Side-chain edits in a nanobody designed against MsrA

The target is peptide methionine sulfoxide reductase MsrA, an enzyme that repairs oxidized methionine in proteins. The site is formed mainly by helices and loops, and it mixes aromatic and aliphatic side chains with polar and charged ones.

Target sequence: MNPSQSPSHTPDSRRREVATLGGGCFWCTEAVFNEICGVETVVSGYSGGELANPTYQQVSTGTTGHAEVVQITFNPDQISFRELLDVFFATHDPTTRNRQGADVGPQYRSIILYHTLDQKETAEAVITELNTANLWSAPIVTEVEPFQVFYPAEAYHHDYFKRNPRQPYCQLVIAPKIAKVRKKQGVKLKAV

Starting nanobody (VHH) sequence: DVQLVESGGGLVQAGGSLRLSCAASGFILNDDVLYWGRQAPGKGREWVSGIRLKENYTAYAKSVKGRFTISRDNAKNTLYLQMNNLKPEDTALYYCARLPPGYHGYSYWGQGTQVTVSS

Structure prediction before any mutation:
Amino acid sequence: MNPSQSPSHTPDSRRREVATLGGGCFWCTEAVFNEICGVETVVSGYSGGELANPTYQQVSTGTTGHAEVVQITFNPDQISFRELLDVFFATHDPTTRNRQGADVGPQYRSIILYHTLDQKETAEAVITELNTANLWSAPIVTEVEPFQVFYPAEAYHHDYFKRNPRQPYCQLVIAPKIAKVRKKQGVKLKAV
Amino acid sequence: DVQLVESGGGLVQAGGSLRLSCAASGFILNDDVLYWGRQAPGKGREWVSGIRLKENYTAYAKSVKGRFTISRDNAKNTLYLQMNNLKPEDTALYYCARLPPGYHGYSYWGQGTQVTVSS
């Protein structure tokens, strides 16, 4: 038995870590993280509540306890969880309880569902640093909770911004978040 | 009740200008997202221009950028679309809409105001 042996970190293009983040409407969050090098997949869905196999309509009632989230599969040798959180906090308002801009309801809350204690500690450290920096007019209210289960959203939600770029929500809400992430320093972006 | 009423349409020659108005009532515009759309005869609905009121962020469809300007008069609770250098392809029924909270599609649209651009 080798309980103290660390995994080998042989370079492998398949090395993966998973993050689960909610920062408002998952169309926005999906579009943002799809811009980032080292991010392999971004899947929109529901997590943080108790209802199993929820539909979008059920979650939209605000009564299921679920948040709209994305589950991000990334290569930690190319982008760290800390760097993902830097993007996360730069691209949504983490100070509004159960709300993101005009999207009101607990499904739009700012939430980090950590998969490991290292993720928890990193999230708490980032929140402390950002609160100390006084970047917003109110304190960060992002929930930091253990990950339990992820339910993928219905297929018509996937790649929504890419498939529907001319919709008003995409142009007025999503596009400016994309522009903001593409101006952010210290983060390598995928080619157009 | 929330209400958006369009006006200012009419007949204009190509190269001319019109100013559309969208009078809002029944809500206070703080975090609202408002937009203008249009529908030409026999064509689908097309996004034209919009504004995020809190951020004072505006965006325009490629076909109208540089020619149309969206603006707001807070005292009158009214959204405007100034349309310059009008072309026959701008002929359409123009409507304004509020992007509702939590809604992730096109808003339902009312009666609108007709703009007809003659060559």
């Amino acid at each position: 038995m080798n309980p103290s042996q660390s995994p080998s970190h042989t370079p492998d293009s398949r090395r993966r870590e998973v993050a689960t983040l909610g920062g408002g409407c998952f169309w926005c969050t999906e579009a943002v993280f799809n811009e980032i090098c080292g991010v392999e997949t971004v899947v929109s869905g529901y997590s943080g509540g108790e209802l199993a196999n929820p539909t979008y309509q059920q979650v939209s009632t605000g009564t299921t306890g679920h948040a709209e989230v994305v589950q991000i599969t990334f290569n930690p040798d190319q982008i760290s969880f800390r760097e993902l959180l830097d993007v996360f906090f730069a691209t949504h308002d983490p100070t509004t309880r159960n709300r993101q801009g005009a999207d009101v309801g607990p499904q739009y809350r700012s939430i980090i569902l950590y998969h490991t204690l290292d993720q928890k500690e990193t999230a708490e450290a980032v929140i402390t640093e950002l609160n100390t920096a006084n970047l917003w007019s109110a304190p960060i209210v992002t929930e930091v909770e253990p990950f339990q289960v992820f339910y993928p959203a219905e297929a018509y939600h996937h790649d929504y911004f890419k498939r529907n770029p001319r919709q008003p929500y995409c142009q007025l809400v999503i596009a400016p978040k994309i522009a903001k992430v593409r101006k952010k320093q210290g983060v390598k972006l995928k080619a157009v | 009740d929330v209400q958006l009423v369009e006006s200012g349409g009419g007949l204009v020659q190509a190269g001319g200008s019109l100013r559309l108005s969208c009078a809002a009532s029944g809500f206070i515009l703080n975090d609202d997202v408002l937009y203008w759309g249009r529908q030409a005869p026999g064509k689908g609905r097309e996004w034209v221009s919009g504004i995020r009121l809190k951020e004072n962020y505006t965006a325009y469809a490629k076909s109208v950028k540089g020619r149309f300007t969206i603006s707001r008069d807070n005292a009158k609770n009214t959204l405007y679309l100034q349309m310059n250098n009008l072309k026959p392809e701008d002929t359409a029924l123009y409507y304004c809409a509020r992007l509702p909270p939590g809604y992730h599609g096109y808003s339902y649209w009312g009666q609108g105001t007709q703009v007809t651009v003659s060559s």

Residues are numbered sequentially along each chain, not by an antibody scheme. The structures and binding effects below, however reasonable they look, are all computed rather than measured.

In the starting design, binder Val33, Tyr35, Trp47, Arg52, Tyr57 and Leu99 gather around a helical stretch of the target that includes Pro168, Tyr169, Gln171, Leu172 and Pro176. Binder Asp31 forms a salt bridge with target Arg99, and binder His104 lies against target Trp27 and Tyr56. Each trial edits the best design so far, called the working design, and is compared with it.

Trial 1. The CDR3 edits G102Y and H104R together rank better. Binder Gly102 only grazes the target, whereas Tyr102 lies against target Cys25, Trp27, Tyr56, Glu68, Tyr108 and Tyr169 and hydrogen-bonds to Glu68. The pose shifts, and binder Arg104 has no stable contact to replace those of the histidine. Filling an aromatic pocket with a ring plausibly outweighs that loss, although neither edit is tested alone. Both are kept.

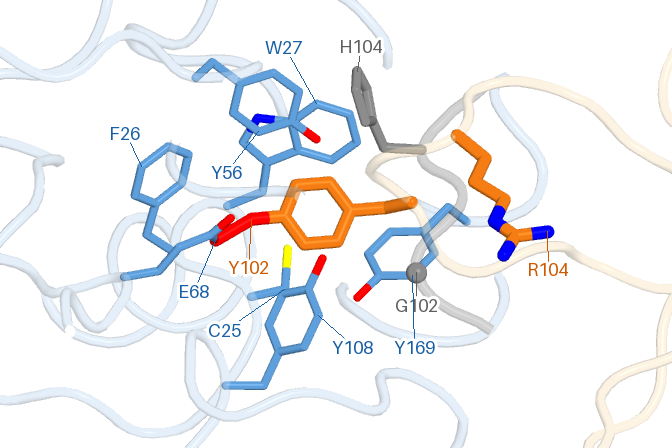
G102Y and H104R near target Trp27, Tyr56, Glu68 and Tyr108, with the old binder overlaid on the new pose, old side chains gray, new ones orange and target residues blue. Dashes in these pictures mark polar contacts in a single prediction; the discussion ignores those that don't recur across predictions.

Trial 2. L99I, in CDR3, is computed to be favorable. Binder Leu99 touches target Pro168 and Tyr169, while Ile99 retains only Tyr169. The pose shifts again: binder Pro101 and Tyr102 settle against target Val104, with which Pro101 forms a backbone-to-backbone hydrogen bond. Tyr102 leaves target Cys25 and Trp27 and loses its bond to Glu68. The β-branched side chain may therefore help by repositioning the loop. The edit is carried forward.

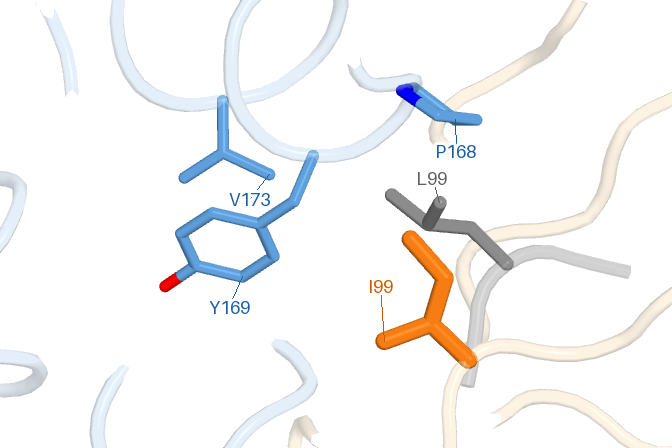
L99I beside target Pro168, Tyr169 and Val173.

Trial 3. G105L, also in CDR3, is predicted to boost binding. Binder Gly105 has no lasting contact, but Leu105 nestles against target Trp27, Tyr56 and Tyr156. Covering these rings with a nonpolar side chain probably more than repays the packing lost between binder Tyr102 and target Val104, and between binder Arg104 and target Tyr108. Leu105 joins the working design.

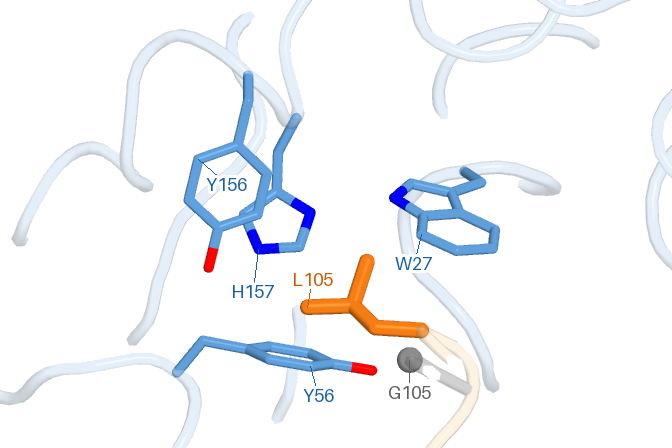
G105L with target Trp27, Tyr56, Tyr156 and His157.

Trial 4. With R52V in CDR2 and Y102R in CDR3, the design ranks far worse. Binder Arg52 hydrogen-bonds to the backbone of target Leu172 and rests on Leu172 and Val173. Valine, short and without a side-chain donor, keeps only the Leu172 packing. At binder position 102, the backbone hydrogen bond to target Tyr108 survives, but that to Gln107 does not. Binder Tyr103 also loses hold of target Gln57. Either edit could be responsible, and both are dropped.

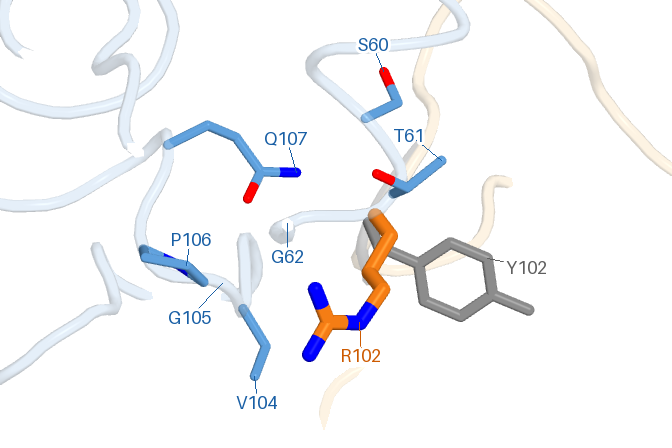
Y102R near target Ser60, Thr61, Val104 and Gln107.

Trial 5. P101A alone, in CDR3, is computed to be strongly unfavorable. Binder Ala101 preserves the proline's packing and backbone bond with target Val104, while neighboring binder Tyr102 loses its backbone bond to target Gln107. Proline's rigidity may help organize this version of the loop, but the contacts hardly explain so large a penalty. Pro101 stays.

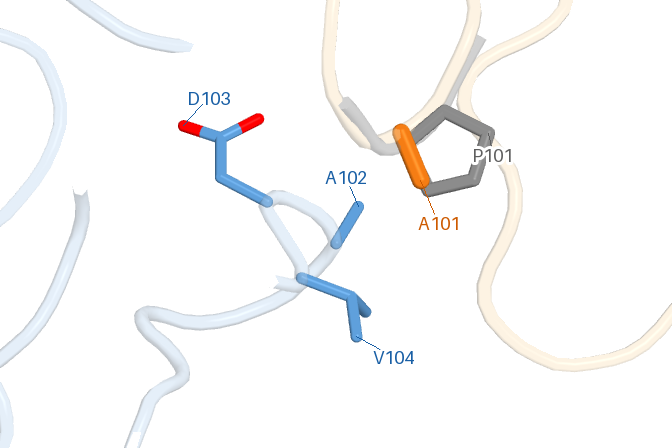
P101A next to target Ala102, Asp103 and Val104.

Trial 6. The CDR3 edit Y103D ranks better. Binder Tyr103 lies along target Tyr56, Gln57 and Ser60 and hydrogen-bonds to Gln57. The smaller aspartate instead touches and hydrogen-bonds to target Tyr56, as binder Arg104 gives up its own packing and bond there. A carboxylate may be the better partner for that tyrosine, though the gain is not obvious from the contacts. The edit is adopted.

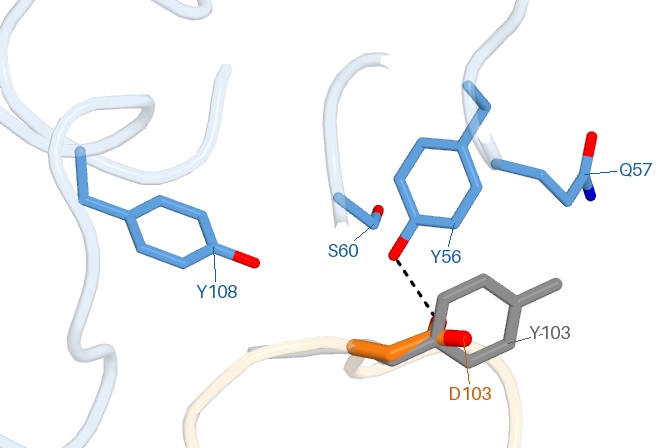
Y103D with target Tyr56, Gln57, Ser60 and Tyr108.

Trial 7. Pairing D32Y in CDR1 with P101A is predicted to diminish binding. Binder Asp32 has no stable partner, and Tyr32 merely brushes target Ala102. This time binder Ala101 loses both the backbone bond and the packing with target Val104. Target Arg99 also loses its salt bridge to binder Asp31 and ends up near binder Lys54, a presumably repulsive pairing of positive charges. Neither edit is retained.

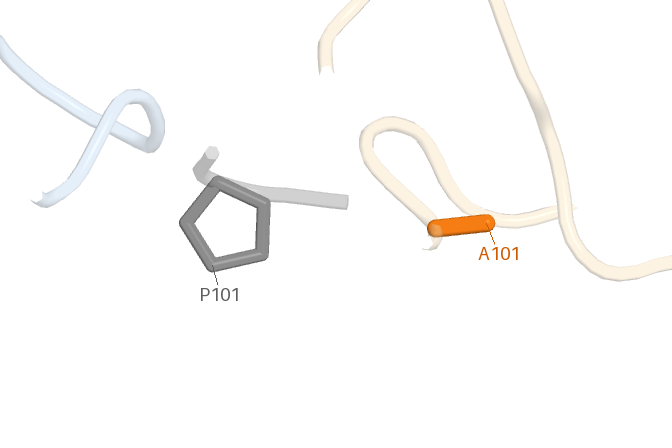
P101A, with the old binder overlaid on the new pose and no target residue near enough to draw.

Trial 8. Y35V in CDR1, combined with R52Q, Y57I and A59K in CDR2, ranks far worse. Beforehand, binder Tyr35 touches target Pro168, binder Arg52 and Tyr57 between them cover target Leu172, Val173 and Pro176, and binder Ala59 skims target Gln171 and Leu172. The variant cannot be placed reliably, so its contacts are unknown. Shrinking several side chains on this helical patch may remove a support for the pose. All are discarded.

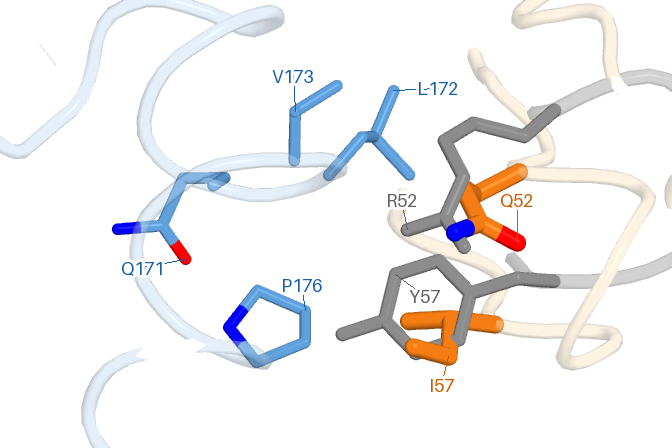
R52Q and Y57I by target Gln171, Leu172, Val173 and Pro176.

Trial 9. D32Y and V33I in CDR1, with P100D and S107H in CDR3, are computed to be favorable. Binder Val33 touches target Leu172, whereas the larger Ile33 reaches target Ala102 and Tyr169. The other edited positions have no persistent contact before or after. Elsewhere, binder Tyr102 regains target Val104, and binder Asp103 meets target Ser60. A closer nonpolar fit at position 33 is a plausible contributor, but no edit is isolated. The whole set is carried forward.

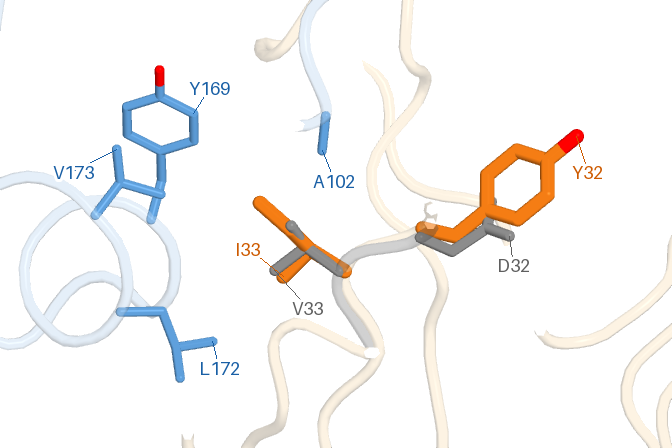
V33I and D32Y near target Ala102, Tyr169, Leu172 and Val173.

Trial 10. Y35W is predicted to diminish binding greatly. Binder Tyr35 sits on target Pro168, but Trp35 lies against target Thr61, Val104 and Gly105 and hydrogen-bonds to the Thr61 backbone. Binder Ile33 loses target Tyr169. The change of partners suggests that the bulkier ring does not fit the original arrangement. The working design is unchanged.

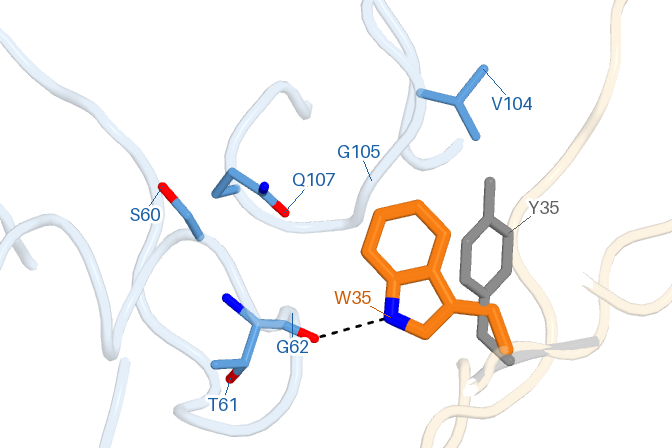
Y35W near target Thr61, Val104 and Gly105, with the old binder overlaid on the new pose.

Trial 11. At the same position, Y35D ranks far worse. A short, charged side chain replaces the ring that covers target Pro168, and no dependable pose emerges. Taken with the tryptophan and valine variants, this suggests that the site suits a ring of about tyrosine's size. Binder Tyr35 remains.

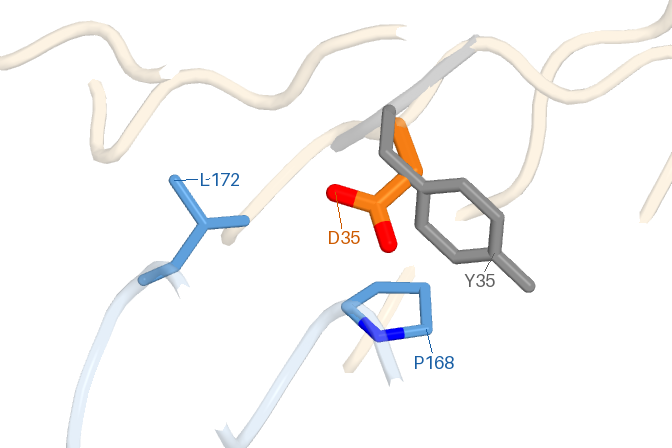
Y35D beside target Pro168 and Leu172, with the variant overlaid on the earlier design's pose.

Trial 12. L34M in CDR1 together with P101A ranks about the same. Either side chain at binder position 34 only grazes target Leu172, and binder Ala101 keeps the proline's bond and packing with target Val104. Binder Ile33 gains target Leu172, while binder Asp31 loses its salt bridge to target Arg99. The cost of alanine seen in trial 5 thus seems to depend on context, perhaps on Met34 or on the edits adopted since. The pair is not kept.

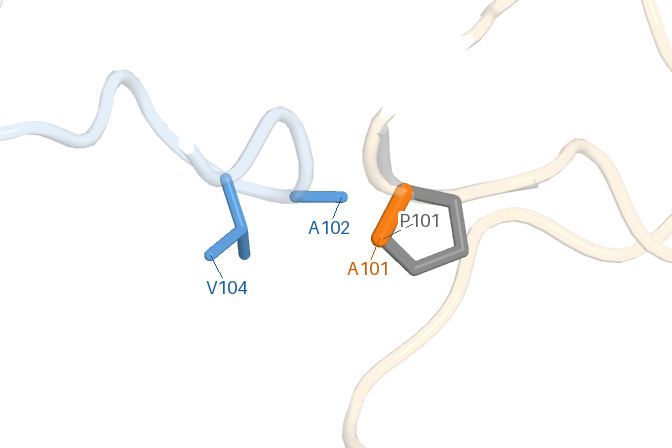
P101A beside target Ala102 and Val104.

Trial 13. The charge reversal R52D is computed to be unfavorable. Binder Arg52 lies on target Leu172 and bonds to its backbone, whereas Asp52 touches target Thr61 instead. The salt bridge from binder Asp31 to target Arg99 also disappears. Like valine in trial 4, aspartate lacks arginine's reach and donor groups, which may explain the result. Arg52 is retained.

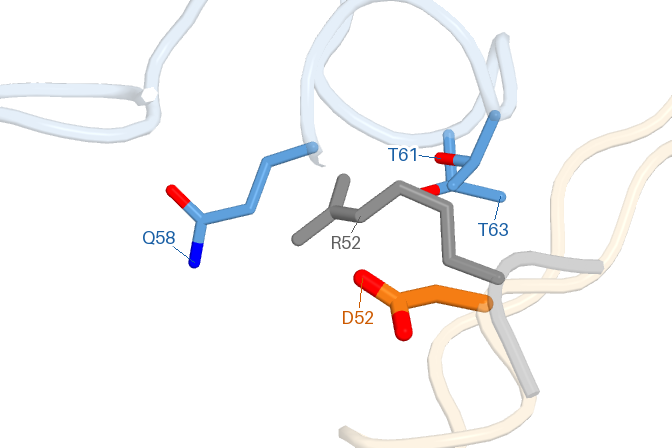
R52D near target Gln58, Thr61 and Thr63, with the old binder overlaid on the new pose.

Trial 14. Y102F leaves predicted binding essentially unchanged. Like the tyrosine, binder Phe102 rests on target Val104 and makes backbone hydrogen bonds to target Gln107 and Tyr108. The hydroxyl appears dispensable in this pose, consistent with the loss of the bond to target Glu68 in trial 2. The working design keeps Tyr102.

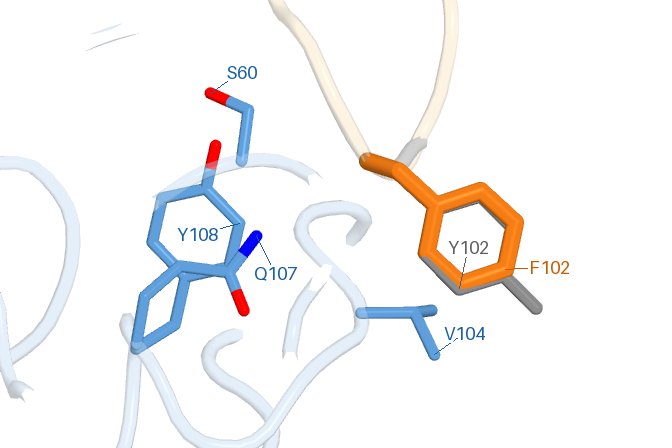
Y102F with target Ser60, Val104, Gln107 and Tyr108.

Trial 15. The CDR3 edits I99L, P101A, D103I and L105G are together computed to be highly unfavorable. Binder Leu99 and Ala101 preserve the contacts with target Tyr169 and Val104, respectively. Binder Ile103 still touches target Ser60 but loses the hydrogen bond and packing with Tyr56. Binder Gly105 scarcely reaches target Trp27, where leucine covers Trp27, Tyr56 and Tyr156, and the salt bridge of binder Asp31 is lost too. Uncovering the aromatic cluster is a likely cause, though the edits cannot be separated. None is kept.

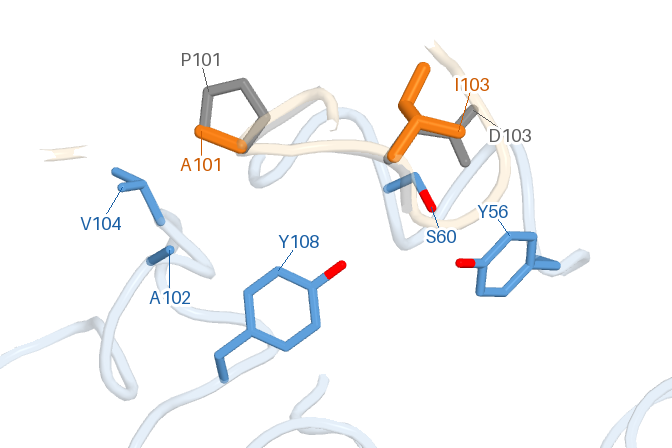
P101A and D103I near target Tyr56, Ser60, Ala102, Val104 and Tyr108.

The best design overall comes from trial 9 and carries D32Y, V33I, L99I, P100D, G102Y, Y103D, H104R, G105L and S107H. It ranks far better than the start, and its interface is predicted with confidence.

Final sequence: DVQLVESGGGLVQAGGSLRLSCAASGFILNDYILYWGRQAPGKGREWVSGIRLKENYTAYAKSVKGRFTISRDNAKNTLYLQMNNLKPEDTALYYCARIDPYDRLYHYWGQGTQVTVSS

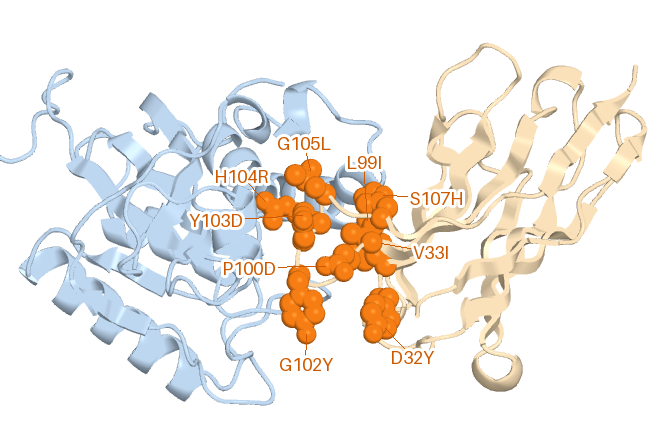
The final complex, with the target pale blue, the binder pale orange and side chains that differ from the start shown as orange spheres.

On the target's helical patch from Pro168 to Pro176, the predictions favor keeping binder Tyr35 and the long hydrogen-bond donor Arg52. The binder's aromatic Trp47 and Tyr57 cover the same patch, and its branched, nonpolar Ile33 and Ile99 meet target Tyr169. Binder Asp31 pairs with target Arg99, although one variant loses this bridge without penalty.

In CDR3, the predictions favor proline at 101 and an aromatic ring at 102 against target Val104, a small acceptor such as aspartate at 103 for target Tyr56, and leucine at 105 on target Trp27, Tyr56 and Tyr156. In the final model, binder Arg104 lies among target Cys25, Trp27 and Tyr169, forming a salt bridge with Glu68 and a hydrogen bond with Tyr108, which suggests that this pocket suits a long, positive side chain. The predictions disfavor tryptophan or aspartate at binder position 35, aspartate at 52 and, in most settings, alanine at 101. On the weaker evidence of combined edits, they also disfavor valine at 52, arginine at 102, isoleucine at 103 and glycine at 105.